The site posed a mixed chemical problem: a small helical binder had to meet charged side chains, several of them arginines, interspersed with exposed aromatic rings. The target was a PadR N-terminal domain-containing transcription regulator from Streptomycetaceae. All structures and binding effects here were inferred by computation, not observed.

Target sequence: MNPYEVERRTLLTPVLLLLLAERGGHGYELVRRLVDMGWPDAESAHVYRVLRGLETCGAVTSHWDASDHGPARRVYAVTHQGAMELALWFVRLGELHGILHVFLERYVQLTDAAAGAGDDRPSAPLSTDRASTEPPSVDPSSTVHMRRIRK

Starting minibinder, 67 residues: PKLTREFIEEMYERAENASPEEWDSVMDEFIDVYEETKENPEEDGEESTEGLLALAREYLLKFLAAQ

Modelled complex:
Amino acid sequence: MNPYEVERRTLLTPVLLLLLAERGGHGYELVRRLVDMGWPDAESAHVYRVLRGLETCGAVTSHWDASDHGPARRVYAVTHQGAMELALWFVRLGELHGILHVFLERYVQLTDAAAGAGDDRPSAPLSTDRASTEPPSVDPSSTVHMRRIRK
Amino acid sequence: PKLTREFIEEMYERAENASPEEWDSVMDEFIDVYEETKENPEEDGEESTEGLLALAREYLLKFLAAQ
């Protein structure tokens, strides 16, 4: 098992907060939105459990929307606390993104050197451009693993 | 409880008849059994564990889409 598969499952929390901050909705819609963004393992059970945890800690709220044709549908929305928690996730994910960017650039340099292509032109290090755009880059001491922070 | 076709259909029927407050209890029970089976496959039974897990995922999706 890839150690980052565990972190990817942990990342479901901030992704669901983001989706709800963009627009509230019911659980089926959230599962579908995850699939549409390419989430590789968007299971209803996982989405439901994360939403329950977020509601228990106050980051998300829900209400049952009555219907004439069947059981009420549960509609979720992010709270003010949830929006603040999402902002903290943004900072932490920005730090991770910066590390991943450097990793990917250094891997390309490694494979170029192994292929012999990197010796044709001495030039400035190719890793001087940390993404053409300037994502927020922060350097916390514990960015390698985003373990269970939810509790 | 074991993840069986009968269990899945029973959970679905109970969810259809549940009050809003009871619905969470039904979902928790269903997901508990589903997750237990995922972590401990081939406990018992004649039906393929993978087939039952796939069926459970279909019904859980129907829960979230229920009207």
């Amino acid at each position: 098992m890839n150690p980052y598969e565990v972190e990817r499952r942990t990342l479901l929390t901030p992704v669901l907060l983001l989706l709800l901050a963009e627009r509230g909705g019911h659980g089926y819609e959230l599962v579908r939105r995850l699939v549409d963004m390419g989430w590789p393992d968007a299971e209803s059970a996982h989405v439901y459990r994360v939403l329950r945890g977020l509601e228990t800690c106050g980051a998300v709220t829900s209400h049952w929307d009555a219907s004439d044709h069947g059981p009420a549908r549960r509609v979720y929305a992010v709270t003010h606390q949830g929006a603040m928690e999402l902002a903290l996730w943004f900072v932490r994910l920005g730090e991770l993104h910066g590390i991943l960017h450097v990793f990917l650039e250094r891997y390309v340099q490694l494979t170029d050197a192994a292929a012999g292509a990197g010796d044709d032109r001495p030039s400035a290090p190719l890793s001087t451009d940390r993404a053409s755009t300037e994502p927020p880059s922060v350097d916390p001491s514990s960015t390698v693993h985003m373990r269970r922070i939810r509790k | 409880p074991k993840l069986t076709r009968e269990f899945i259909e029973e959970m679905y029927e109970r969810a259809e008849n549940a009050s809003p407050e009871e619905w969470d209890s039904v979902m928790d029970e269903f997901i508990d059994v589903y997750e237990e089976t995922k972590e401990n496959p081939e406990e018992d039974g004649e039906e393929s564990t993978e087939g039952l897990l796939a069926l459970a995922r279909e019904y859980l999706l129907k829960f979230l889409a229920a009207q």

The binder's second helix lay against target Ala45, Tyr48, Arg49 and Arg52, while its third reached target Gly27, Tyr28 and Ser44. Each mutant was made from, and compared with, the best design so far, called the working design. All edits were to the binder.

W23F shrank a second-helix tryptophan that rested against target Tyr48 and Trp64. Predicted binding was essentially unchanged, and the edit was not kept. Phenylalanine touched only Trp64, suggesting that its reach to Tyr48 was dispensable.

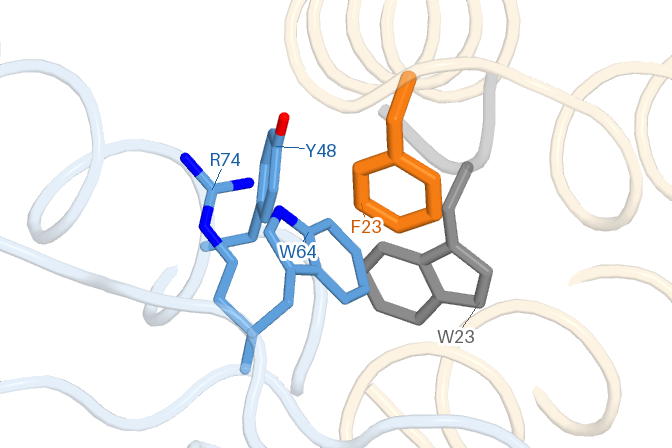
W23F beside target Tyr48, Trp64 and Arg74, with the old side chain gray, the new one orange and target residues blue. Only one of the repeated predictions is pictured each time, with dashes for its possible hydrogen bonds; the discussion ignores those that don't recur across predictions.

Q67I replaced the binder's terminal glutamine, which only grazed target Pro71. Predicted affinity held level, so glutamine stayed. Isoleucine lay against target Trp64 and Arg74, but these new contacts brought no evident benefit.

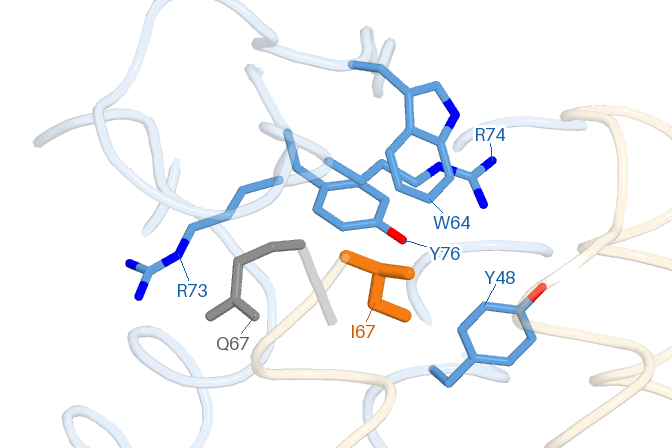
Q67I near target Trp64, Arg73 and Arg74, with the old binder laid onto the new pose.

L60Q put a polar amide in place of a third-helix leucine that skimmed target Ser44 and Ala45. The modelled interface was about as good as before, and leucine remained. Glutamine made the same marginal contact, as might be expected at the rim of a site.

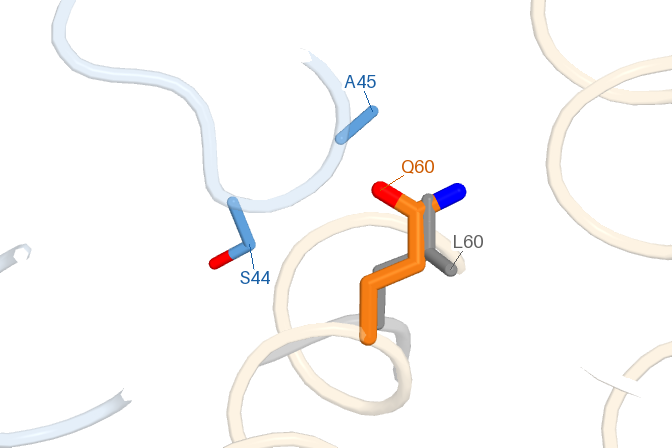
L60Q beside target Ser44 and Ala45.

D24E and L64M came together. Binder Asp24, on the second helix, hydrogen-bonded to target Tyr48, touched Arg52 and formed a salt bridge with Arg74; binder Leu64, on the third, contacted target Gly27 and Ser44. Predicted binding was weaker, and the pair was dropped. No reliable pose emerged. The longer acid may have fitted its partners poorly, but this mutant could not separate the edits.

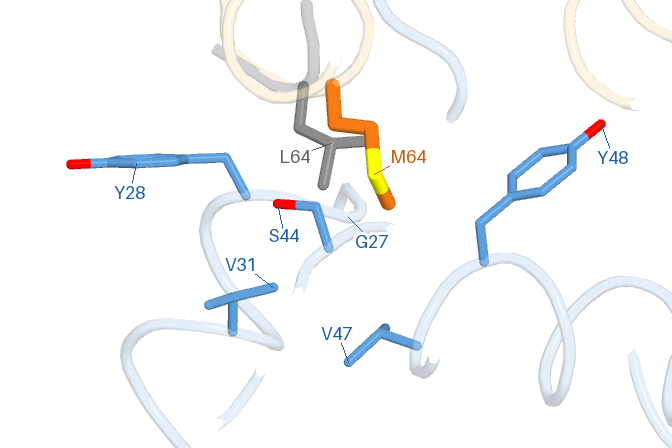
L64M among target Gly27, Tyr28, Ser44 and Tyr48.

I31D placed a carboxylate midway along the second helix, where isoleucine nestled among target Ala45, Tyr48 and Arg49. Predicted affinity fell sharply, and the edit was rejected. The mutant could not be placed with confidence. Despite the nearby arginine, this spot probably needed nonpolar packing and made it costly to strip water from a charge.

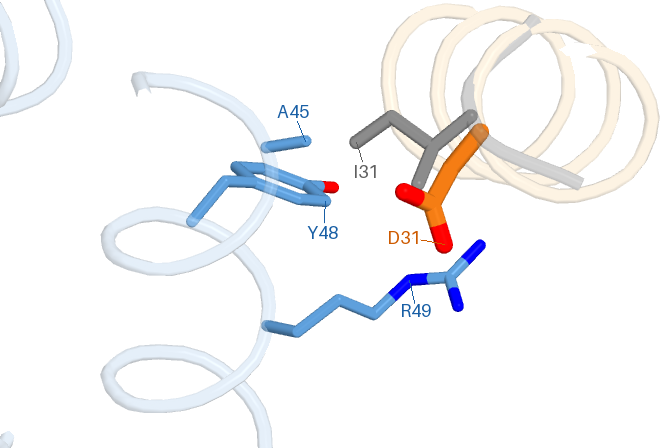
I31D laid onto the earlier design's pose, beside target Ala45, Tyr48 and Arg49.

Q67R gave the terminus a long, positive side chain in place of the glutamine that brushed target Pro71. The modelled interface improved, and this became the working design. Arginine lay against target Trp64 and Pro71, and its backbone hydrogen-bonded to that of Arg74. Securing the tail against this strand apparently outweighed the loss of contact between binder Trp23 and target Tyr48.

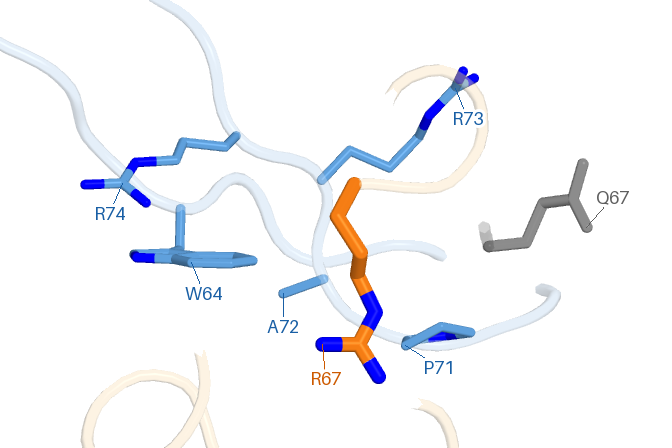
Q67R near target Trp64, Pro71 and Arg74, with the old binder laid onto the new pose.

E35K reversed a charge on the second helix. The glutamate sat close to target Glu43, but also formed a salt bridge with Arg9 and a hydrogen bond to His46. Predicted binding was much weaker, so glutamate stayed. There was no trustworthy pose; losing those favorable partners plausibly cost more than relieving the repulsion could repay.

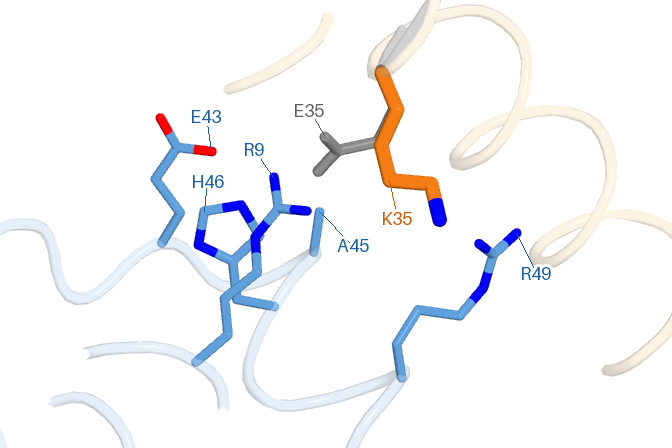
E35K laid onto the earlier design's pose, near target Arg9, Glu43 and His46.

D24N and M27L altered neighboring turns of the second helix. The aspartate hydrogen-bonded to target Tyr48 and now paired with both Arg52 and Arg74, while the methionine leaned on Tyr48. The modelled interface deteriorated severely, and neither edit was kept. With the pose uncertain, lost charge pairing, altered packing on the tyrosine, or both could have been responsible.

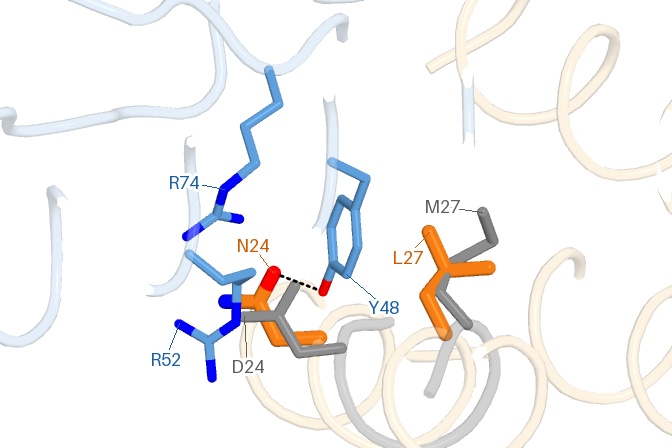
D24N and M27L beside target Tyr48, Arg52 and Arg74.

P20F introduced an aromatic ring at the start of the second helix, where proline met target Trp64. Predicted affinity fell, and proline was retained. Phenylalanine still touched Trp64 and also reached target Ala72, so the contacts did not explain the decline. Proline's rigidity may have helped shape the helix start.

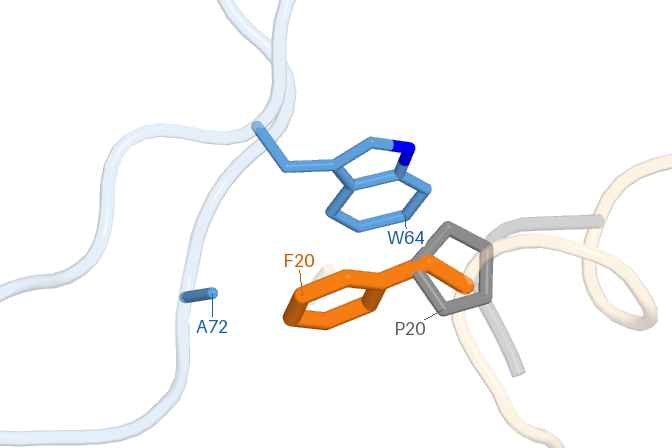
P20F beside target Trp64 and Ala72.

L64M, now alone, replaced the leucine touching target Gly27, Tyr28 and Ser44. Predicted binding was stronger, and the edit was carried forward. Methionine kept Gly27 and reached target Tyr48, probably helped by its longer, unbranched chain. This pointed to D24E as the liability in the earlier pair, although the background had since changed.

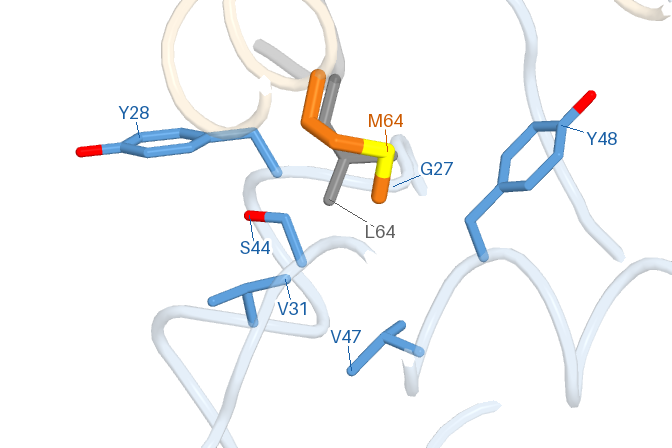
L64M among target Gly27, Tyr28, Ser44 and Tyr48.

R67E reversed the charge of the terminal arginine, which contacted target Trp64, Pro71 and the Arg74 backbone. Predicted affinity fell steeply, so arginine stayed. Glutamate traded those contacts for a salt bridge with target Arg73. Binder Trp23 regained target Tyr48, and binder Met64 made a backbone hydrogen bond with target Tyr28, but these gains apparently could not replace the tail's former hold.

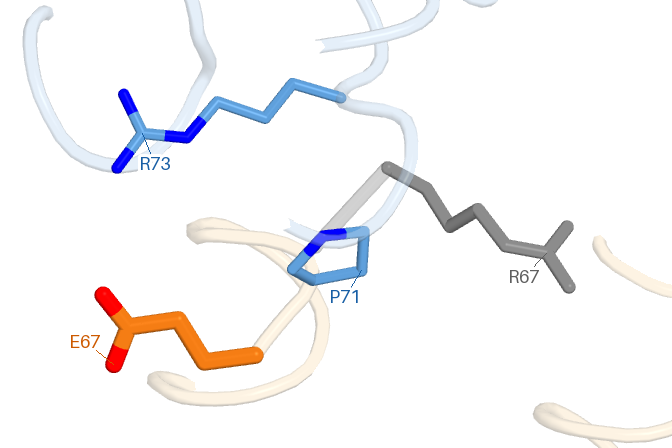
R67E near target Pro71 and Arg73, with the old binder laid onto the new pose.

E16M and L61D changed a first-helix glutamate with no lasting target contact and a third-helix leucine resting on target Tyr28. The modelled interface improved, and both edits entered the working design. Aspartate kept the Tyr28 contact and added a hydrogen bond to target Ser44, while methionine found no steady partner. The new bond was a plausible cause, though neither edit was tested alone.

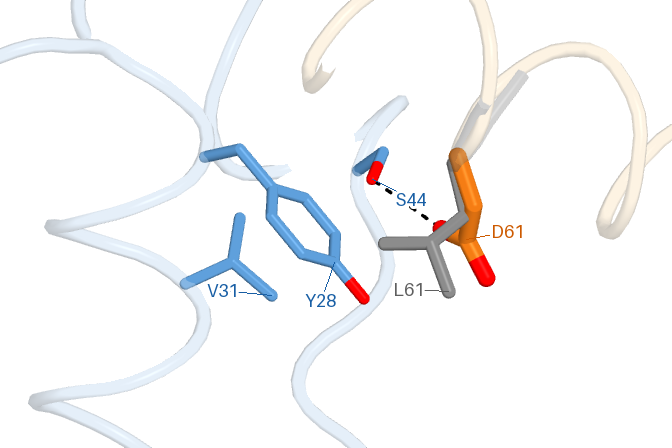
L61D beside target Tyr28, Val31 and Ser44.

W23F was tried again, now that the tryptophan touched only target Trp64. Predicted affinity rose, and phenylalanine was adopted. It preserved that contact, and binder Met16 settled against target Pro71. The smaller ring may have let this end of the binder seat better, an advantage absent from the starting background.

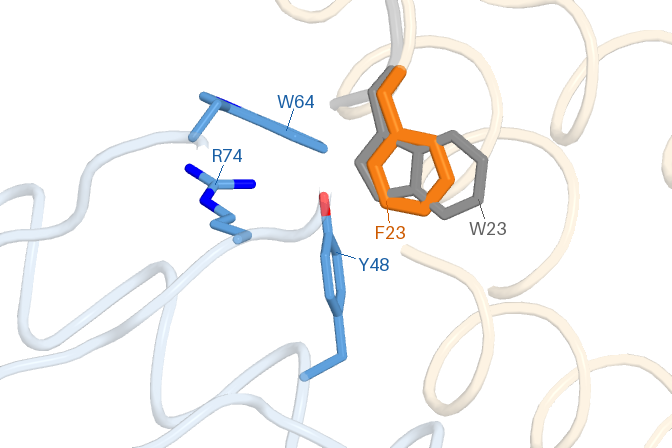
W23F beside target Tyr48, Trp64 and Arg74.

D32I and L60H replaced a second-helix aspartate paired with target Arg49 and the leucine at the fringe of target Ser44 and Ala45. Predicted binding was far weaker, and both were discarded. No dependable pose was obtained. Loss of the salt bridge seemed the likelier cause, since position 60 had tolerated glutamine, but histidine could not be cleared.

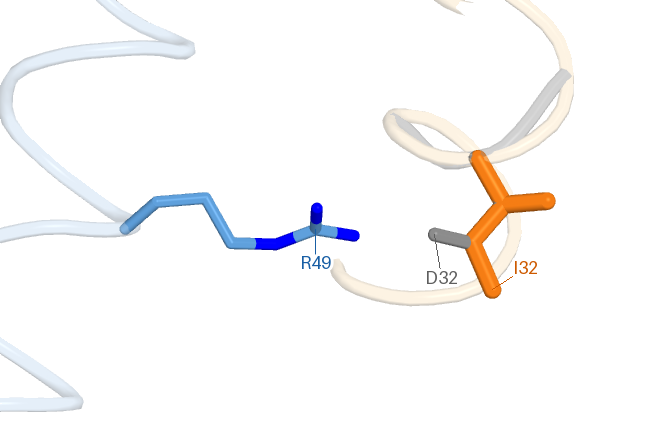
D32I laid onto the earlier design's pose, beside target Arg49.

M16N substituted a short amide for the methionine lying on target Pro71. The modelled interface deteriorated, leaving methionine in place. Asparagine had no stable partner, and binder Asp61 lost target Tyr28. Binder Tyr34 and Arg57 gained interactions with target Glu43, and binder Met64 with target Val47, but these seemingly did not make up for the lost packing.

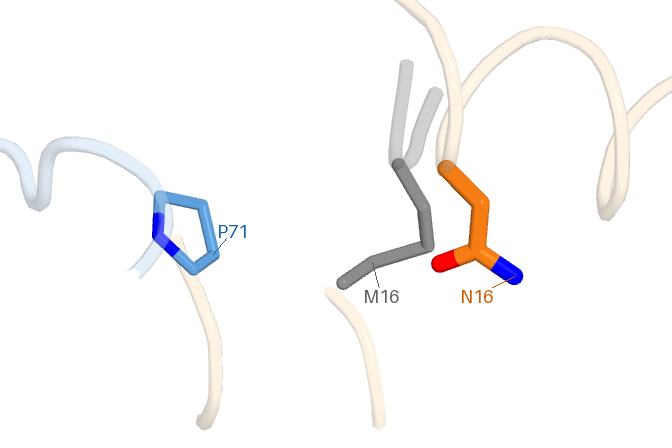
M16N beside target Pro71.

R67F put a ring in place of the terminal arginine, which touched target Trp64 and Pro71 and by now hydrogen-bonded to the backbones of both Ala72 and Arg74. Predicted affinity fell, and the edit was set aside. Phenylalanine kept Trp64 and the Arg74 bond but lost Pro71 and Ala72, and binder Met16 also left Pro71. Arginine's combination of reach and hydrogen bonding probably suited this loop better.

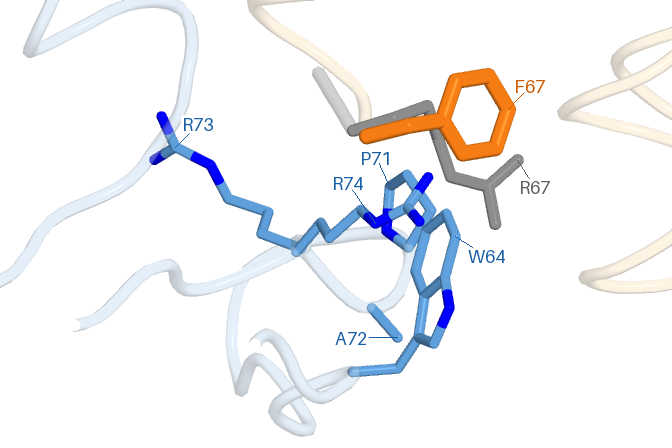
R67F among target Trp64, Pro71, Ala72 and Arg74.

The best design overall carried E16M, W23F, L61D, L64M and Q67R. Its predicted binding was far stronger than that of the start, and its interface was modelled with confidence.

Final sequence: PKLTREFIEEMYERAMNASPEEFDSVMDEFIDVYEETKENPEEDGEESTEGLLALAREYLDKFMAAR

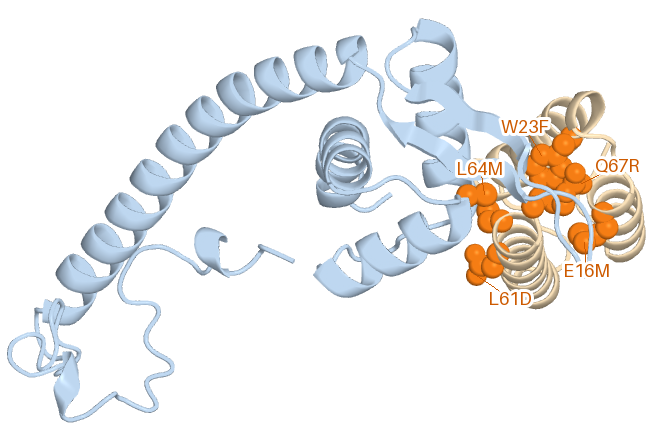
The final complex, with the target pale blue, the binder pale orange and side chains that differ from the start as orange spheres.

The predictions favored a second helix with acids around a nonpolar center. Binder Asp24, Asp28 and Asp32 met the cluster of target Arg49, Arg52 and Arg74, and binder Glu35 met target His46, while binder Met27 and Ile31 covered target Tyr48. The evidence was most direct for positions 31 and 35; positions 24, 27 and 32 were changed only in pairs, and 28 never.

Around that core, the models preferred binder Pro20 and, in the later background, Phe23 against target Trp64, with Met16 on target Pro71. They also favored a flexible methionine at 64 reaching target Tyr48 and an arginine at 67 lying along target Trp64 and the Pro71 loop. Aspartate at 61, bonded to target Ser44, belonged to a favorable pair. By these predictions, the things to avoid were an acid at 31, charge reversal at 35 or 67, a bulky ring at 20, a short polar residue at 16, and probably any disturbance of the acids at 24 and 32. A new contact alone did not guarantee better predicted binding.